Substitutions in a minibinder against a bacterial PD(D/E)XK endonuclease domain-containing protein

Target sequence: MPHALEIKYGLTAQELLDAIDRRFRLKVALEGAVAEVQFERKLRIASREGWLTNYESHDVDGMHDFTVVTISGVTIRVEVKTIRNGAKPQVELQKTRAAKGDPSSRYYERDHFDVVAVCVGRFTGDWSQFRYVLVRELPSHRSHPNKLQVMNPIPEGEDTQPRWFSRFQDLIDAFTA

Starting binder sequence: PPKTPEELAAMAADRREFDRLSREIQRKADAYRARQAALGPAADPGESRRQMDEILDLLARSLDVNERMERRRQ

Predicted complex (target, then binder):
């Protein structure tokens, strides 16, 4: 019988142990590590199905989470996030810590990664569910035009800007368009 | 509004318990991985399952404490 946490997060016990290891090495909250494991599972499937040539998981502080190489040779840098707790789904785009004496160092540079992949499982109950957005379409921070806006709502529809995708493949198609 | 001394003490207690659980989870996860590496295919599946469940029980408790800490910050 699977453990209650295996059911809750949709991961095997071994995958949860991997998430625990990420948590301690990367100093992220556990649910952030669950999201990374869930997204890596999607990348393994995509590689097996032949529309990725390769991917790399990064565990270096300050680096984006995954680099993906599509079958056409396009490189995509992916940052994985979880949804915030709250009445409406939104994602917080900032680093855990600022450099000493520089609070704005918590904000993400617009050119640091290409895609945000957001696990929405906390809201939906299904931790394999993601929404995806292109960084180039996200608004800048009001005071720092080369940095991303911190709080970003995740719209439920498809007729809003920026466009959020439910399938990573659709995002890849948009990235290369 | 400012936190009362009682609220600050509760927050500190939660932080200590969360840190304690995190260390225990790490110790047990490291021990589990070492055991699996040493035994390989010889590892008893029932014992491996019991050890994983123990770690996951601690993890579930850690999640409960974390949720309480998040509510206090709100």
């Amino acid at each position: 019988m699977p453990h209650a946490l295996e059911i809750k997060y949709g991961l095997t016990a071994q995958e949860l142990l991997d998430a625990i290891d990420r948590r301690f090495r990367l100093k992220v909250a556990l649910e952030g590590a669950v999201a990374e494991v869930q997204f890596e599972r999607k990348l393994r499937i995509a590689s097996r199905e032949g529309w990725l040539t390769n991917y790399e998981s990064h565990d270096v502080d300050g680096m984006h989470d995954f680099t993906v190489v599509t079958i056409s040779g396009v490189t995509i840098r992916v940052e994985v996030k979880t949804i915030r707790n709250g009445a409406k789904p939104q994602v917080e785009l900032q680093k855990t810590r600022a450099a000493k004496g520089d609070p704005s160092s918590r904000y993400y540079e617009r050119d640091h990664f290409d895609v945000v992949a957001v696990c929405v499982g906390r809201f939906t109950g299904d931790w394999s569910q993601f929404r995806y957005v292109l960084v180039r379409e996200l608004p800048s921070h009001r005071s720092h035009p080369n940095k991303l806006q911190v709080m970003n709502p995740i719209p439920e529809g498809e007729d809003t800007q920026p466009r959020w995708f439910s399938r990573f493949q659709d995002l890849i198609d948009a990235f290369t368009a | 509004p400012p936190k009362t001394p009682e609220e600050l003490a509760a927050m500190a207690a939660d932080r200590r318990e969360f840190d304690r659980l995190s260390r225990e989870i790490q110790r047990k996860a490291d021990a589990y991985r070492a055991r699996q590496a040493a035994l390989g295919p010889a590892a008893d599946p029932g014992e491996s399952r019991r050890q994983m469940d123990e770690i996951l029980d601690l993890l579930a408790r850690s999640l409960d404490v974390n949720e309480r800490m998040e509510r206090r910050r709100q």

All structures and binding outcomes described here were computational predictions, and none was measured.

In round 1, M52L and L56Q rendered the binder far less potent in predicted binding. In the starting design, the first template, both positions lay on binder helix 2, with M52 against target A13 and L17, and L56 against target H3, A13 and L16. The variant had no reliable docked structure. A polar amide on this largely nonpolar patch may have been costly, although the two substitutions were not separated.

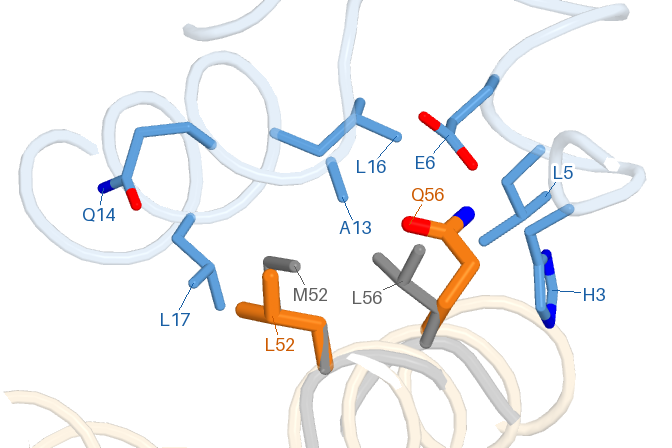
L56Q and M52L overlaid on the template pose near target H3, A13, L16 and L17, with old side chains in gray, new ones in orange and target residues in blue. Here and below, any dashes link polar atoms that lie close in one sampled model; the text counts only contacts that most of the models share.

Round 2 considered L63I, which tended to improve predicted binding. At this helix 2 position, leucine and isoleucine both rested on target L5, Y9 and L30. Since the partners were unchanged, the gain may have reflected a better fit of the β-branched side chain. The variant became the template.

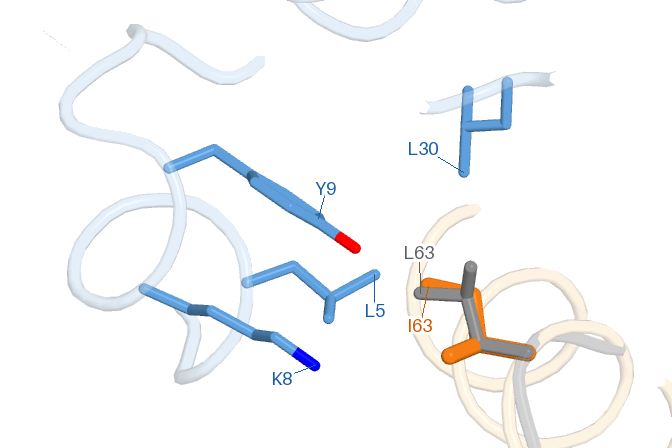
L63I beside target L5, Y9 and L30.

In round 3, I63M produced looser predicted binding than the template. Methionine also reached target L5, Y9 and L30, so the contacts alone did not explain the decline. Its longer, more flexible chain may have filled the site less snugly, and I63 was retained.

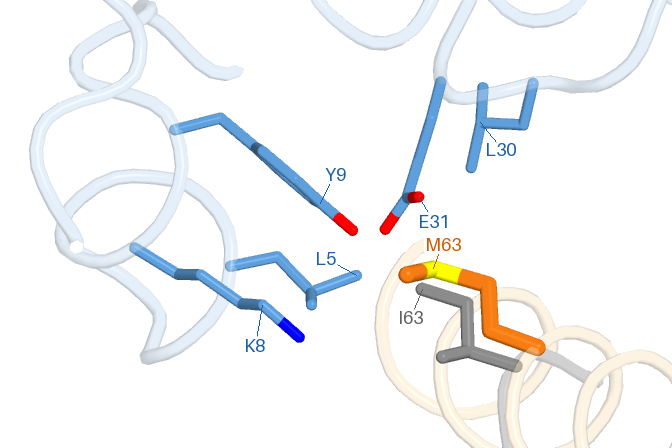
I63M beside target L5, Y9 and L30.

Per the model, R49E, L59W and S62A in round 4 probably impaired recognition of the target severely. On binder helix 2, R49 had formed a salt bridge with target E6, L59 had nestled against target L5, I20 and L30, and S62 had grazed target R23. The variant could not be placed with confidence. Charge repulsion at 49 and crowding at 59 were both plausible causes.

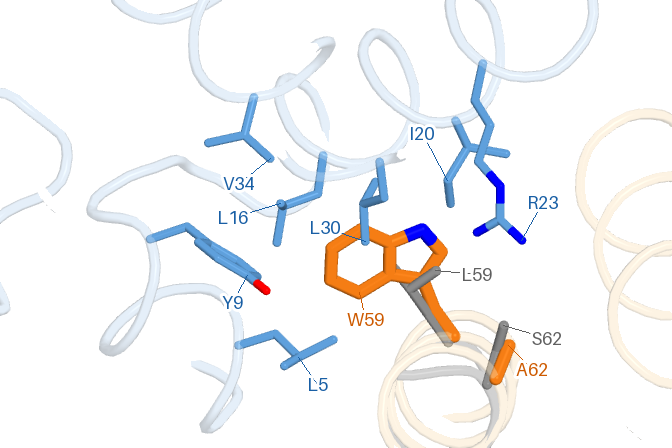
L59W and S62A overlaid on the template pose near target L5, I20, R23 and L30.

In round 5, the predicted affinity with F18Y and A60S was essentially unaltered. On binder helix 1, F18 had only brushed target R23, whereas Y18 hydrogen-bonded to it. On helix 2, A60 had rested on target L5, whereas S60 made only glancing contact with target H3 and L5. The effects may have been small or may have cancelled, and the template was kept.

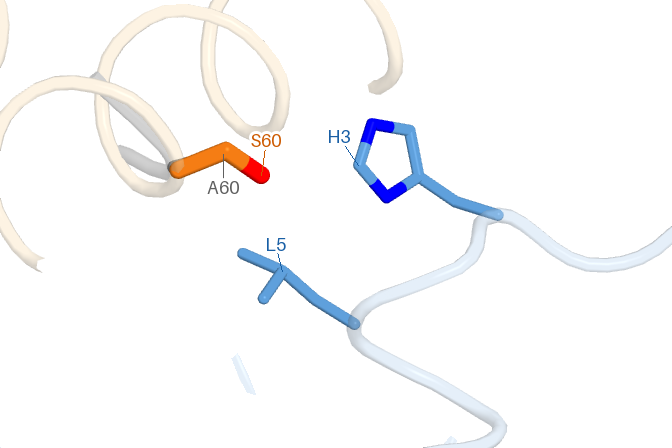
A60S beside target H3 and L5.

I63W, in round 6, rendered the binder much less potent in the prediction. Tryptophan kept the contact with target L30 and reached E31, but lost L5 and Y9. The indole was probably too large for the site occupied by isoleucine, and it was not adopted.

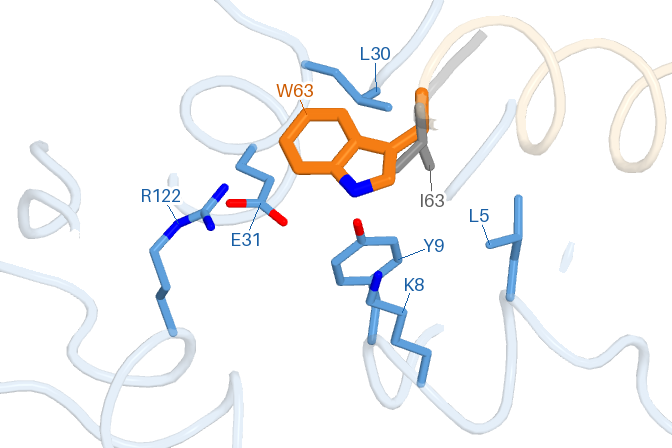
I63W among target L5, Y9, L30 and E31.

Round 7 considered S22G, which tended to leave predicted binding alone. In this template, S22 on binder helix 1 was only marginally in contact with target R23, and glycine merely skimmed target F24. The serine apparently contributed little in this background, and the template was unchanged.

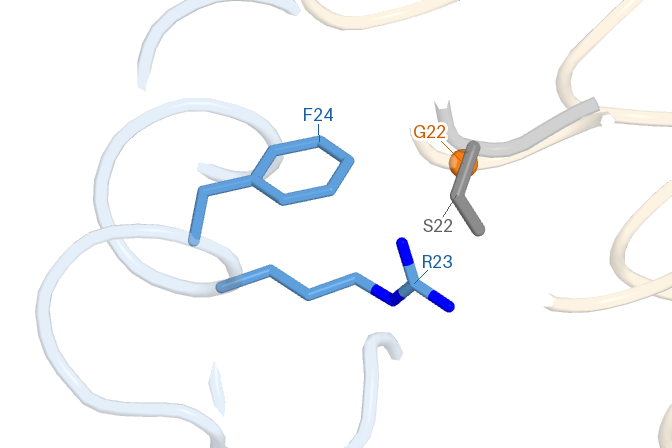
S22G beside target R23 and F24.

In round 8, R49P, L56Q and I63Q together produced far looser predicted binding than the template. No dependable complex was obtained. The substitutions removed the partner of target E6, put proline in a helix, and placed amides where binder L56 had met target H3, A13 and L16 and I63 had met target L5, Y9 and L30. Any of these could have been responsible.

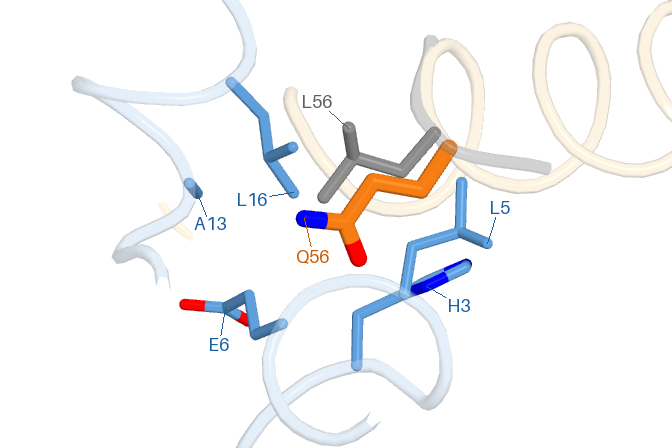
L56Q overlaid on the template pose near target H3, A13 and L16.

Per the model, D53G, L59I and E67H in round 9 probably weakened recognition greatly, leaving no credible binding pose. All lay on binder helix 2. Removing D53 should have relieved a like-charge approach to target E6, but glycine tends to destabilize helices. L59I reshaped the side chain facing target L5, I20 and L30, and E67H removed a salt bridge partner of target K8. Their individual effects were unresolved.

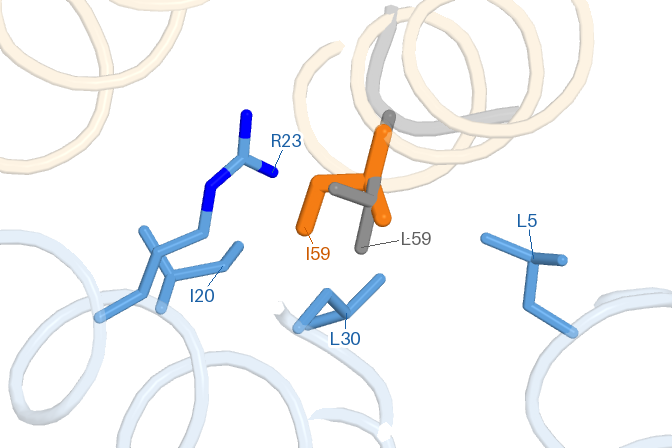
L59I overlaid on the template pose near target L5, I20 and L30.

In round 10, the predicted affinity with F18L was about the same as the template's. Binder F18 had lain just within reach of target R23, and leucine made no persistent contact. The phenyl ring therefore seemed dispensable, though nothing was gained and the template stood.

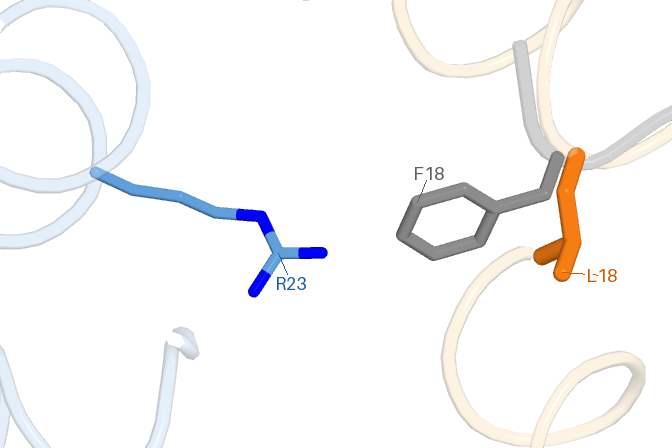
F18L near target R23.

S22T, L56F and A60K, in round 11, rendered the binder far less potent in modelled binding. Its position on the target became uncertain. Binder S22 had only grazed target R23, but L56 had fitted against target H3, A13 and L16, and A60 against target L5. Larger side chains at 56 and 60 may have held helix 2 away from the surface, although neither was tested alone.

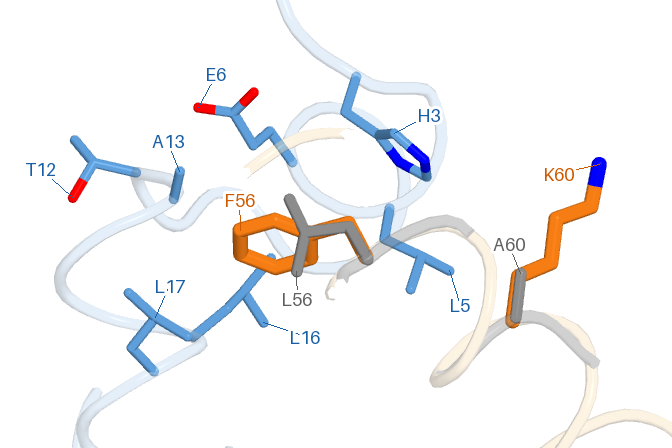
L56F and A60K overlaid on the template pose near target H3, L5, A13 and L16.

Round 12 considered R33Q with D53W, which tended to worsen predicted binding sharply. In the template, R33 on binder helix 1 made slight contact with target L17 and D21, while D53 lay close to target E6. The variant yielded no trustworthy pose. Since little contact was at stake at 33, the bulk of tryptophan at 53 was one possible cause.

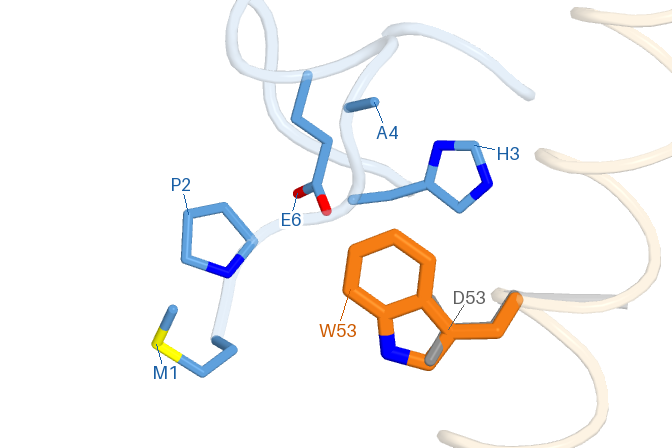
D53W overlaid on the template pose near target P2, H3 and E6.

In round 13, F18Y and R33F produced tighter predicted binding than the template. Binder Y18 again hydrogen-bonded to target R23. F33 lay against target L17 and D21, which arginine had only skimmed, and binder Y32 gained a hydrogen bond to target Q14. Given the neutral result of round 5, aromatic packing at 33 was the likelier contributor, but it was not isolated. Both substitutions entered the template.

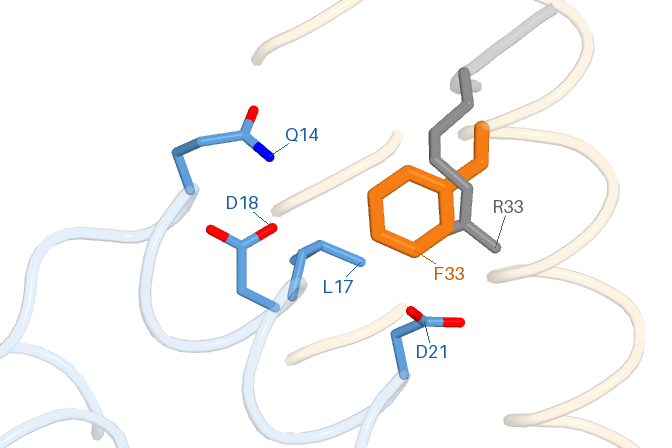
R33F beside target Q14, L17 and D21.

Per the model, F33R, I63L and R68E in round 14 probably impaired recognition to a large degree. Binder R33 regained only a light touch on target L17 and D21, and the bond from binder Y32 to target Q14 disappeared. L63 retained target L5, Y9 and L30, while position 68 on helix 2 had no lasting target contact in either form. The loss was consistent with undoing earlier gains, though R68E may have contributed. The template was kept.

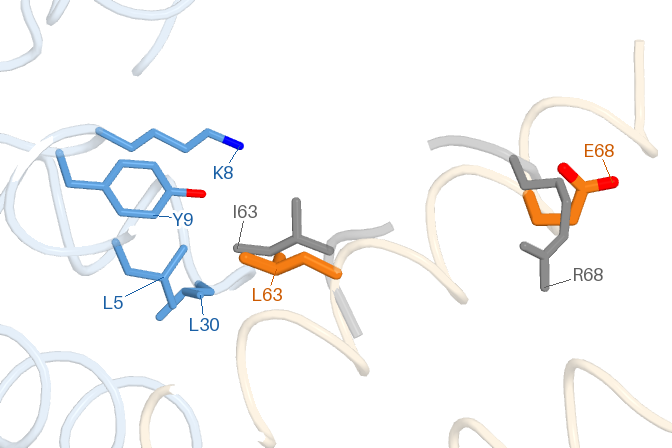
I63L and R68E, shown with target L5, K8, Y9 and L30.

In round 15, the predicted affinity with S22E was severely compromised. In the current template, binder S22 hydrogen-bonded to target R23 and lay against F24. Glutamate formed a salt bridge with R23 but gave up the F24 contact. This exchange did not readily account for so large a loss, and the variant was set aside.

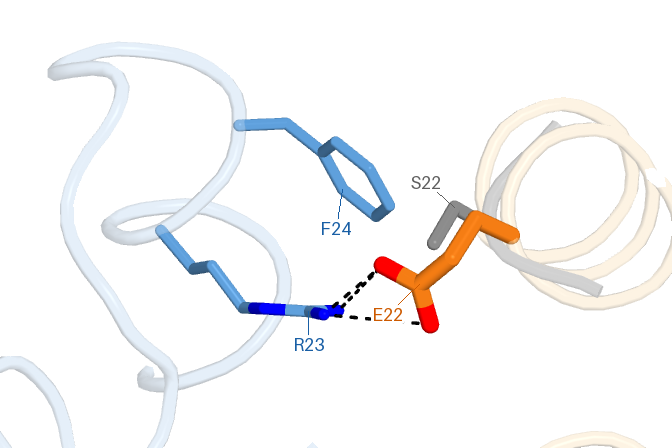
S22E beside target R23 and F24.

S22E, A60S and N66E, in round 16, rendered the binder more potent in predicted binding. Binder E22 again paired with target R23, S60 only brushed target H3 and L5, and I63 lost its contact with target Y9. Position 66 on helix 2 made no steady contact as either asparagine or glutamate. Because S22E alone had fared poorly, the gain evidently depended on A60S, N66E or both, in a way the contacts did not reveal. All three were carried forward.

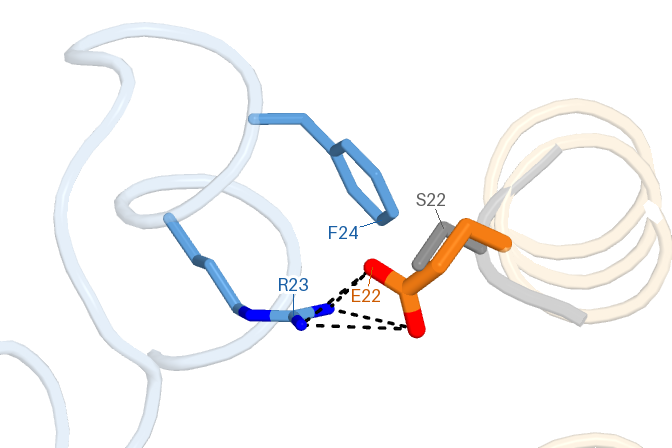
S22E from the three-substitution variant beside target R23 and F24.

The round 16 variant was the best design overall. It carried F18Y, S22E, R33F, A60S, L63I and N66E, had a confidently modelled interface, and was predicted to bind far better than the starting design.

Final binder sequence: PPKTPEELAAMAADRREYDRLEREIQRKADAYFARQAALGPAADPGESRRQMDEILDLLSRSIDVEERMERRRQ

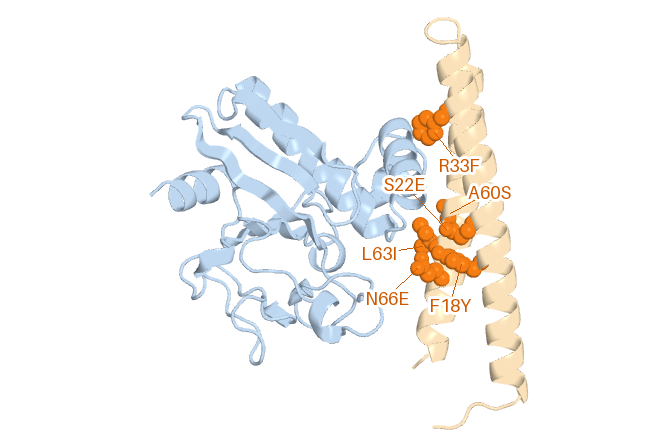
The final complex, with the target in pale blue, the binder in pale orange and side chains differing from the start as orange spheres.

Overall, the predictions favored medium-sized nonpolar side chains on binder helix 2, with M52, I55, L56, L59 and I63 covering target L5, A13, L16, L17, I20 and L30. The clearest preference was at 63, where isoleucine outperformed leucine, methionine and especially tryptophan. On helix 1, the favored arrangement placed I25 and Q26 against target F24 and the aromatic Y32 and F33 against target L17. Polar contacts surrounded this core, from binder R49 to target E6, D57 to H3, Y32 to Q14, and Y18 and E22 to R23. Position 18 appeared tolerant, whereas glutamate at 22 was favored only alongside A60S and N66E. The predictions argued against polar or bulky replacements at 56, reshaping L59, removing R49, and placing glycine or tryptophan at 53, although each was examined only together with other substitutions.